Scientist: The target is probable endopeptidase p60 from Clavibacter sp.: MAFAKKQVLARKPYVWGDEGPNTFDCSGLVYAAYRSAGLGWPNWDRLNSSLYFSYTKHVPLSQLEPGDLLFYSYKGTVNTIHHISIYAGNGMMWEANSKDKGLLFSNIYSVKGLMPYGGRV

The starting antibody Fv, with heavy (HC) and light (LC) chains each numbered sequentially, is: VH: EVQLVESGGDLVKPGGSLKLSCAASRFSIKGQVFSWVRQTPDKRLEWVATIAPSDDVLYYPDSVKGRFTISRDNAKNTLYLQMSSLRSEDTAMYYCAREKNGALQYWGQGTSVTVSS VL: DVVMTQTPLSLPVSLGDQASISCRSSQSLLDHDGQTFLHWYLQKPGQSPKVLMYKVSKRASGVSDRFSGSGSGTDFTLKISRVEAEDLGVYFCSQNLSINRTFGAGTKLELK

Structure prediction before any mutation:
């Protein structure tokens, strides 16, 4: 998670499809943060938000721990997931939000469609 | 290099059961994504099971859900596909494959299952 | 399920020809994350499938730069700039935008 904080503080830009080192999208930031920390499963994969949801163990929002993944959807379904972030604790997250807003440290409810389960890597 | 070897394919009668094995060598299977994919006699490929990095996160298509179970034994470095209530439509060459970055990057050689009266 | 349609089903060629194989999906594979999970596999006679291309245009380890992949949305193409004997076999496209993976019926690349 120190990696994600560093990128937000450096004001690195959001670019759709990117996973670093200089530009990121939402799932690209997740990929890069876990890779930088030496965390995640062996040979940590660059996936999309839906596959990260499918391949992680689901935990209720009440049981989130820092580093857990958060997912946002249009319709509450895996196929409609449109955003992913890293839970930072205390109701806050690290995210690559959009081209206009960039990388942020945000409240977990600041993006619409928060799914009722996070993902534990 | 990475090597996957399937075994346990056999001729079985409809309604029977069979357990396939996929032995991995030169790498650890722990925490990695694996799938079973079958190739039917008409040469079409069909996904039949996936195990996520966590051993208790499992996925199946409707055609086999409730009949097939994927698992792994990390100590033996081996994946399994337990098949039950077998049907003639399950006749195929069964491959195990390791997923990396979304694609099935490594495939075994296959083991043949024939379901016939 | 996402249906994958390949054309042609059989592609006769001479060695040295350029070859082009089409794959169409029944729904868009465009994903909100800019990652398109469309892959190509080659199955040579008597062998298991092997990954050739992944995520549209990325070549798997050891794959010649004679192979290129392109496309987006529902329409994807695999091109071989100069066919060699080792390229003969059946080419499958596959998608896994989510967990439900599906495959095309295959395109057999064969000598005239």
């Amino acid at each position: 998670m120190a990696f994600a904080k560093k990128q937000v503080l450096a004001r690195k830009p959001y670019v759709w499809g990117d996973e670093g080192p200089n530009t990121f999208d939402c799932s690209g930031l997740v990929y890069a943060a876990y890779r930088s920390a030496g965390l995640g499963w062996p040979n940590w994969d660059r996936l999309n938000s839906s596959l990260y949801f499918s391949y992680t163990k689901h935990v209720p929002l009440s049981q989130l721990e820092p580093g857990d993944l958060l997912f946002y959807s249009y319709k509450g379904t895996v196929n409609t997931i449109h955003h992913i972030s890293i839970y930072a604790g205390n109701g806050m997250m690290w995210e690559a939000n959009s081209k206009d807003k960039g990388l942020l440290f945000s409240n977990i409810y600041s993006v619409k469609g928060l799914m009722p389960y996070g993902g534990r890597v | 290099e990475v090597q996957l070897v399937e075994s346990g394919g056999d001729l079985v009668k409809p309604g029977g059961s069979l357990k396939l094995s996929c032995a991995a060598s030169r790498f650890s299977i722990k925490g990695q994504v694996f799938s079973w994919v079958r190739q039917t006699p008409d040469k079409r490929l069909e996904w039949v099971a996936t195990i996520a990095p966590s051993d208790d996160v499992l996925y199946y298509p409707d055609s086999v859900k409730g009949r097939f179970t994927i698992s792994r034994d990390n100590a033996k470095n081996t994946l399994y596909l337990q098949m039950s209530s077998l049907r003639s439509e399950d006749t195929a060459m069964y491959y195990c494959a390791r997923e990396k970055n979304g694609a099935l990057q490594y495939w075994g050689q296959g083991t043949s299952v024939t379901v016939s009266s | 399920d996402v249906v994958m349609t390949q054309t042609p089903l059989s592609l006769p060629v001479s060695l040295g020809d350029q070859a082009s194989i089409s794959c169409r999906s029944s729904q868009s594979l465009l994903d909100h994350d800019g990652q398109t999970f469309l892959h190509w596999y080659l199955q040579k006679p008597g062998q298991s499938p092997k990954v050739l291309m992944y995520k549209v245009s990325k070549r798997a380890s050891g794959v010649s730069d004679r192979f290129s992949g392109s496309g987006s949305g529902t329409d994807f193409t695999l091109k071989i700039s100069r066919v060699e004997a080792e390229d003969l076999g059946v080419y499958f496209c596959s998608q896994n935008l989510s967990i439900n993976r599906t495959f095309g019926a295959g395109t057999k690349l064969e000598l005239k």

Colleague: Every structure and effect here comes from a computational prediction of the interface, with nothing measured.

Scientist: How does binding shift, if at all, with HC V57F and HC N101L? HC Val57 grazes target Ser54, Thr56 and Lys57, while HC Asn101 hydrogen-bonds to target Asp45 and Arg46.

Colleague: Predicted binding shifts sharply downward. No reliable bound arrangement emerges, so contacts cannot explain the loss.

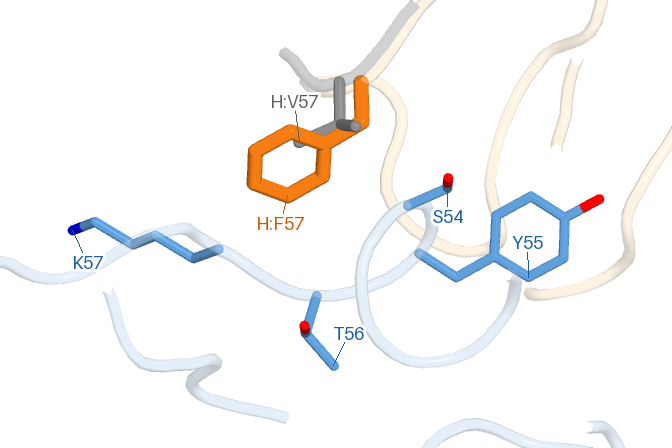
HC V57F beside target Ser54 through Lys57, with the old side chain gray, the new orange and target residues blue. These views use one predicted model apiece and draw its polar contacts as dashes; the text goes by what most predictions agree on, which may be fewer bonds.

Scientist: What happens with HC Y59I, R98L and E99N? HC Tyr59 hydrogen-bonds to target Ser54's backbone, HC Arg98 brushes target Asn43, and HC Glu99 hydrogen-bonds to target Tyr55.

Colleague: Binding is predicted to deteriorate. HC Ile59 rests against target Ser54 and Tyr55, but HC Leu98 has no lasting contact and HC Asn99 only faint ones. Losing both hydrogen bonds may be the cost.

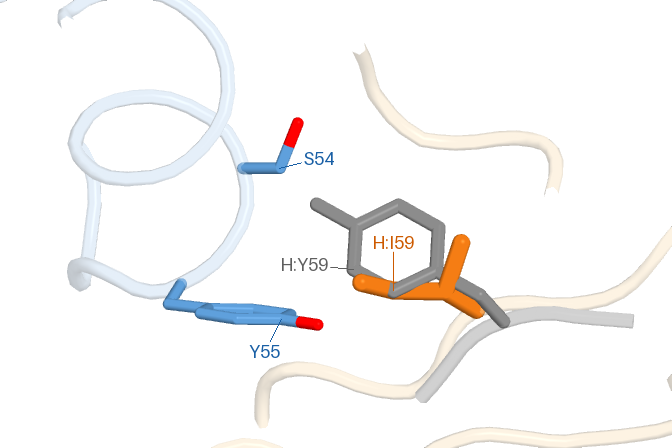
HC Y59I with target Ser54 and Tyr55.

Scientist: Is HC N101H with LC D33E worth synthesizing if my goal is tighter predicted binding? HC Asn101 bonds to target Asp45 and Arg46; LC Asp33 sits against target Ser27, Asn48 and Ser49, hydrogen-bonding to the last.

Colleague: Probably not; predicted binding looks unchanged. HC His101 keeps both bonds, and LC Glu33 holds target Ser49 while adding bonds to Gly17 and Ser27. Both seem to preserve the existing polar roles.

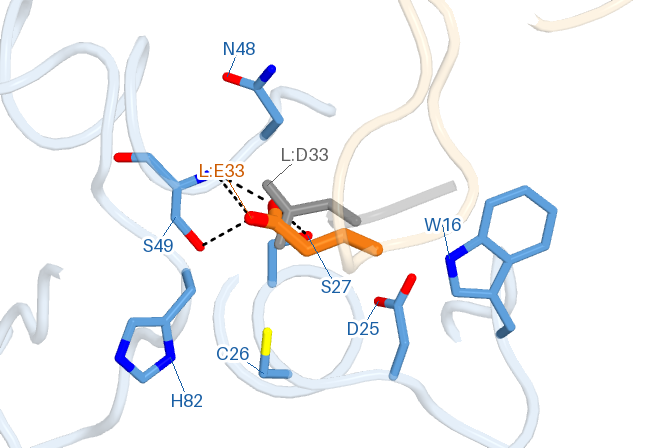
LC D33E with target Ser27, Asn48 and Ser49.

Scientist: How does binding shift with HC V57P and LC D31S? HC Val57, in CDR-H2, skims target Ser54, Thr56 and Lys57; LC Asp31, in CDR-L1, hydrogen-bonds to target Asn48.

Colleague: It shifts upward in the prediction, making this the parent sequence. Both new residues touch the target only lightly, and HC Asp56 loses its salt bridge to target Lys57. However, LC Asp33 gains a bond to target Ser27, and LC Ile99 meets target Ser54. The loops may settle better, though neither mutation is isolated.

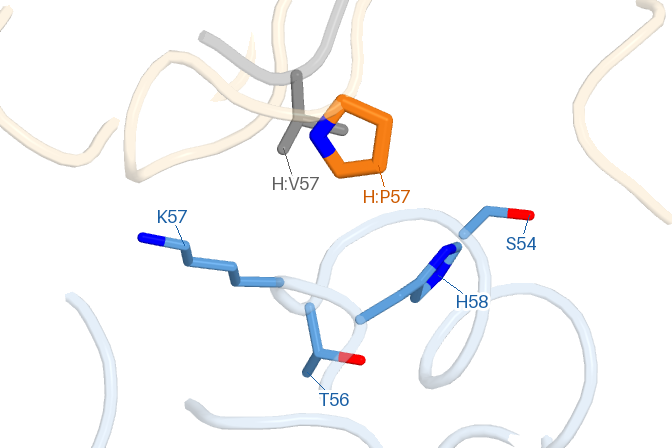
HC V57P with target Ser54, Thr56, Lys57 and His58.

Scientist: What happens when the binder carries HC P57S and G102R? HC Pro57 grazes target Ser54, Thr56 and His58, and HC Gly102 grazes target Leu47.

Colleague: Modelled binding deteriorates. HC Ser57 stays peripheral, while HC Arg102 lies against target Leu47 and Leu51 and bonds to Asp45 and Tyr55. HC Glu99 loses its packing against target Tyr55, so arginine may crowd it; removing proline's rigidity could also matter.

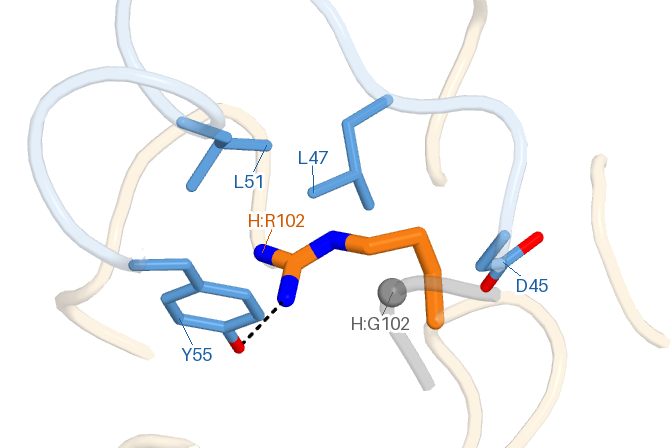
HC G102R with target Asp45, Leu47, Leu51 and Tyr55.

Scientist: Is the LC Q35L and S98N variant worth making? LC Gln35 leans on target Arg46, and LC Ser98 brushes target Ser50 and Leu51.

Colleague: Yes, likely: predicted binding improves, and this becomes the parent sequence. LC Leu35 nestles against target Leu47 and Asn48, LC Ser31 closes on that asparagine, and LC Asn98 skims target Leu51 and Asn79. Added nonpolar packing may help, but either mutation could contribute.

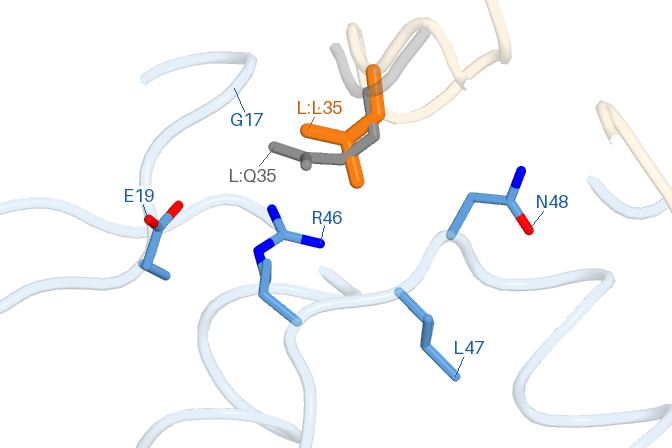
LC Q35L with target Arg46, Leu47 and Asn48.

Scientist: Does binding shift with HC L58I, E99Q and G102V? HC Leu58 has no stable contact, HC Glu99 bonds to target Tyr55, and HC Gly102 grazes target Asp45 and Leu47.

Colleague: No real shift is predicted. HC Ile58 stays uninvolved, HC Val102 touches lightly, and HC Gln99 keeps the bond and packing with target Tyr55, suggesting that contact needs no charge.

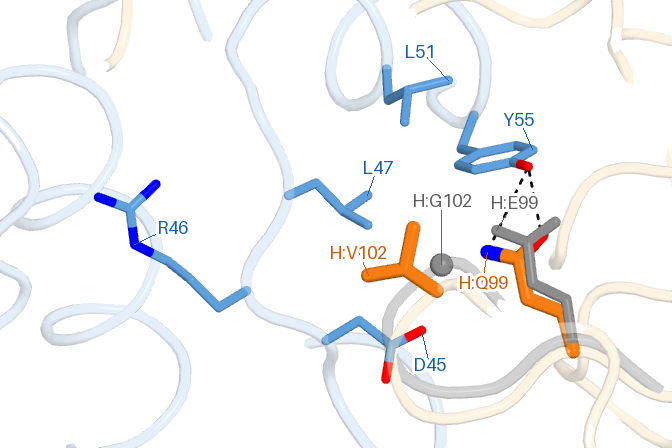
HC E99Q and G102V with target Asp45, Leu47 and Tyr55.

Scientist: What happens with LC H32S and L97R? Through their backbones, LC His32 bonds to target Trp16 and LC Leu97 to target Asn48.

Colleague: Binding is expected to stay level. Both backbone bonds survive, which may explain the tolerance. LC Ser32 also bonds to target Ile81's backbone and meets His82.

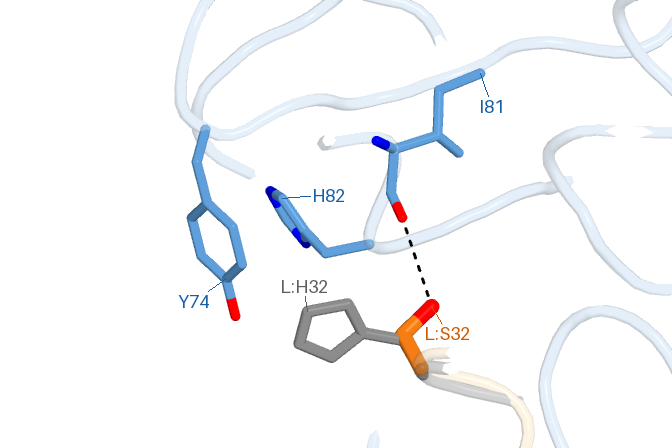
LC H32S with target Tyr74, Ile81 and His82.

Scientist: Is HC G102T with LC H32Y worth synthesizing? HC Gly102 skims target Asp45 and Leu47, and LC His32 has that backbone bond to target Trp16.

Colleague: Probably not; computed binding looks unchanged. LC Tyr32 keeps the bond and lies against target Tyr74, Thr80 and His82, while HC Thr102 touches lightly. Light-chain contacts lost at target Arg46 and Leu47 may offset the additions.

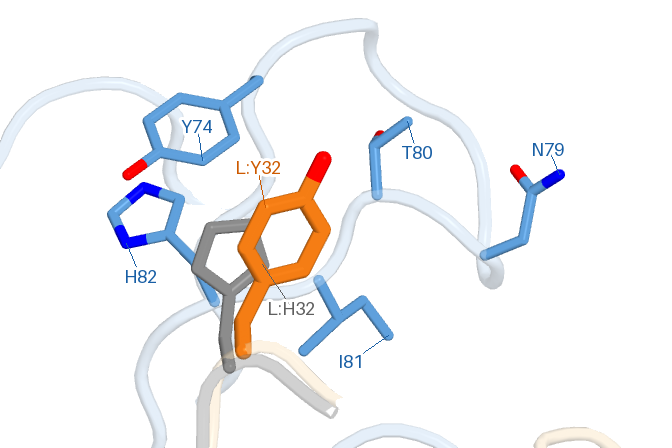
LC H32Y with target Tyr74, Thr80 and His82.

Scientist: How does binding shift with HC R98F and LC L30A? HC Arg98 brushes target Asn43, and LC Leu30 rests on target Trp16.

Colleague: It holds about steady in the prediction. HC Phe98 remains marginal and LC Ala30 loses contact, but LC His32 gains bonds to the backbone of target Ile81 and His82, perhaps compensating.

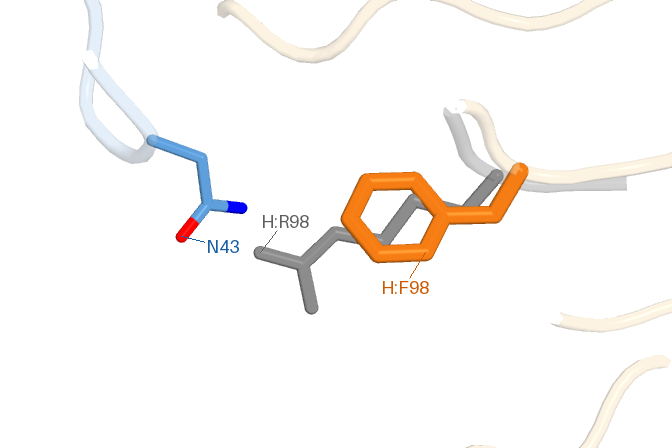
HC R98F with target Asn43.

Scientist: What happens with HC G102V, LC L97R and LC I99V? HC Gly102 grazes target Asp45 and Leu47. In CDR-L3, LC Leu97 bonds to target Asn48, and LC Ile99 presses against target Ser54 and Tyr55.

Colleague: Predicted binding improves, giving a new parent sequence. LC Arg97 keeps the backbone bond and adds a hydrogen bond to target Ser50, while both valines touch lightly. HC G102V and LC L97R each appear in earlier neutral variants, so the gain may reflect LC I99V or the combination.

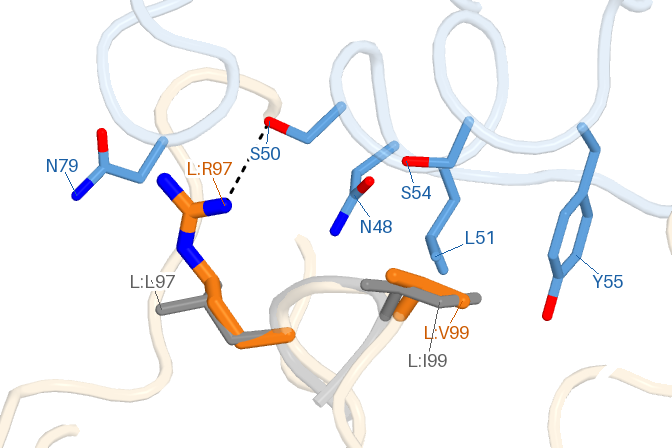
LC L97R and I99V with target Asn48, Ser50, Ser54 and Tyr55.

Scientist: Is HC S54N with LC H32S and LC K58N worth making? Of the old residues, only LC His32 has steady contacts, with target Trp16 and His82.

Colleague: Probably not; modelled binding looks unchanged. LC Ser32 bonds to target Trp16 and Ile81, HC Asn54 skims target Arg120 and Val121, and LC Asn58 stays uninvolved. HC Glu99 gains a backbone bond to target Asn43 but nears the like-charged Asp45, effects that may cancel.

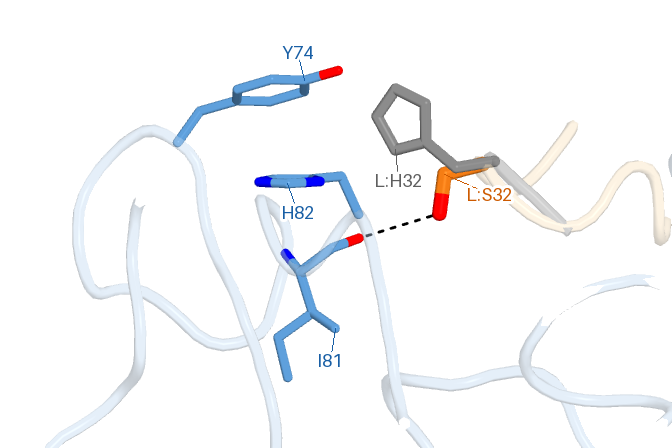
LC H32S beside target Tyr74, Ile81 and His82.

Scientist: Does binding shift with just HC S54N and LC H32S, from those same starting contacts?

Colleague: It isn't predicted to. LC Ser32 makes the same bonds and HC Asn54 remains marginal, so LC K58N appears to matter little.

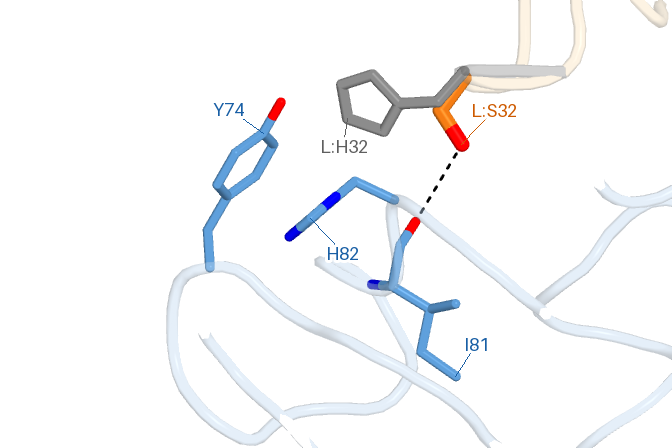
LC H32S near target Tyr74, Ile81 and His82.

Scientist: What happens with HC P53T and LC L35Y? HC Pro53 sits against target Trp41 and Tyr55, and LC Leu35 now against target Arg46 and Asn48.

Colleague: Predicted binding deteriorates greatly. HC Thr53 trades packing against target Tyr55 for a bond to its backbone. LC Tyr35 adds a bond to target Arg46, but LC Leu30 and His32 lose their hold on target Trp16. The larger ring may displace CDR-L1, and threonine may suit the aromatic patch less than proline.

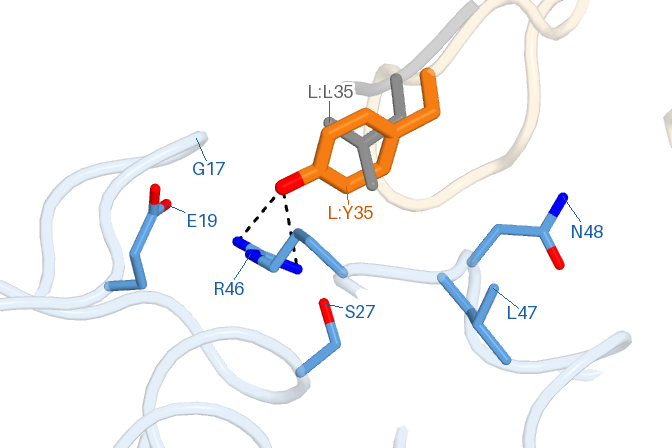
LC L35Y with target Arg46, Leu47 and Asn48.

Scientist: Is HC E99D and N101D with LC V99M worth synthesizing? In CDR-H3, HC Glu99 bonds to and lies against target Tyr55, and HC Asn101's backbone bonds to target Asp45. LC Val99 grazes target Leu51, Ser54 and Tyr55.

Colleague: No, it is predicted to bind worse. LC Met99 gains packing against target Ser54 and Tyr55, but the shorter HC Asp99 keeps only its hydrogen bond, and HC Asp101 puts negative charge beside target Asp45. Repulsion and lost packing are plausible causes.

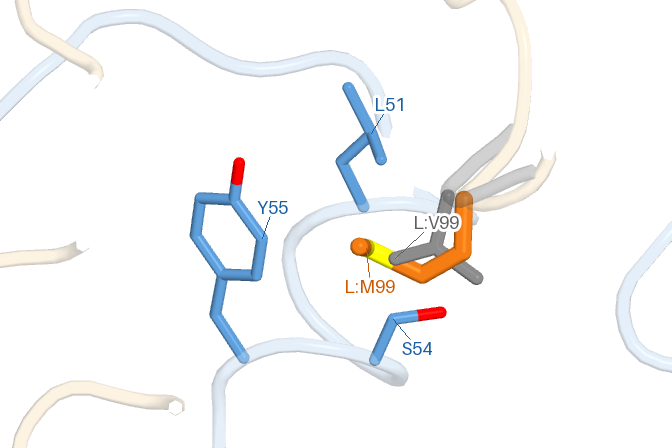
LC V99M with target Leu51, Ser54 and Tyr55.

Scientist: How does binding shift with HC S54N and D56E? HC Ser54 has no lasting contact, and HC Asp56 brushes target Thr56 and Lys57.

Colleague: Computed binding stays about the same. Both new residues only skim the target, and the longer acid forms no salt bridge, so these positions seem peripheral.

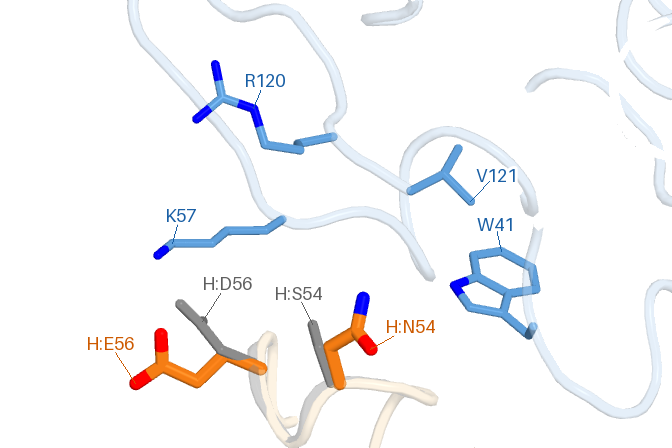
HC D56E and S54N with target Trp41, Lys57, Arg120 and Val121.

Scientist: What happens with HC P53R, LC S31L and LC F37D? HC Pro53 rests on target Trp41 and Tyr55, LC Ser31 on target Asn48, and LC Phe37 on target Leu47, Asn48 and Leu51.

Colleague: Binding is predicted to deteriorate sharply. HC Arg53 forms a salt bridge with target Asp45 but leaves Tyr55. LC Leu31 still meets target Asn48, and LC Asp37 bonds to it but abandons both target leucines. The new polar contacts probably cannot replace the hydrophobic packing.

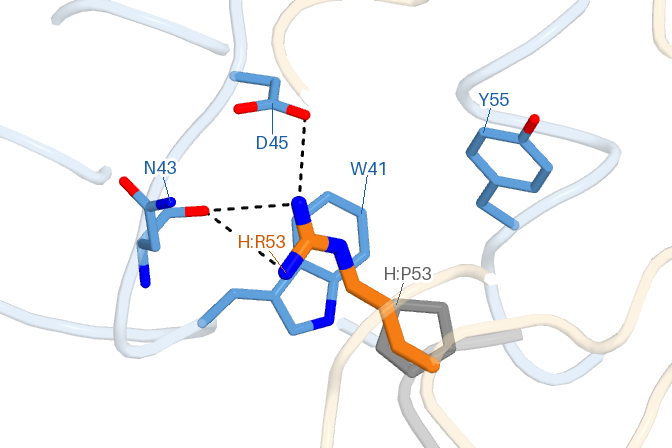
HC P53R with target Trp41, Asn43, Asp45 and Tyr55.

Scientist: Which sequence is best overall?

Colleague: The one carrying HC V57P and G102V with LC D31S, Q35L, L97R, S98N and I99V, predicted to bind far better than the start: VH: EVQLVESGGDLVKPGGSLKLSCAASRFSIKGQVFSWVRQTPDKRLEWVATIAPSDDPLYYPDSVKGRFTISRDNAKNTLYLQMSSLRSEDTAMYYCAREKNVALQYWGQGTSVTVSS VL: DVVMTQTPLSLPVSLGDQASISCRSSQSLLSHDGLTFLHWYLQKPGQSPKVLMYKVSKRASGVSDRFSGSGSGTDFTLKISRVEAEDLGVYFCSQNRNVNRTFGAGTKLELK

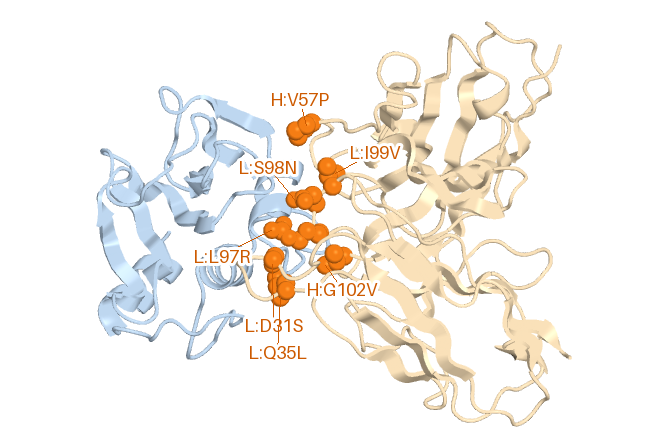
The final complex, with the target pale blue, the binder pale orange and side chains that differ from the start as orange spheres.

Scientist: What does this target want from a binder?

Colleague: The predictions favor hydrophobic cover for two patches: HC Val33, Ala52 and Pro53 around target Tyr55, with the proline reaching Trp41, and LC Phe37 over target Leu47 and Leu51. They also favor polar partners: HC Tyr59 for target Ser54, glutamate or glutamine at HC 99 for target Tyr55, an acid at LC 33 for target Ser27 and Ser49, and LC Arg97 for target Ser50. LC Ser31 and Leu35 flank target Asn48, while LC 32 holds target Trp16 through its backbone and tolerates several side chains.

Although these lessons come from combined mutations, the predictions argue against polar replacements at HC 53 or LC 37, shortening HC 99, an acid beside target Asp45, and bulky residues at HC 102 or LC 35. Extra hydrogen bonds do not appear to repay lost packing on those two patches.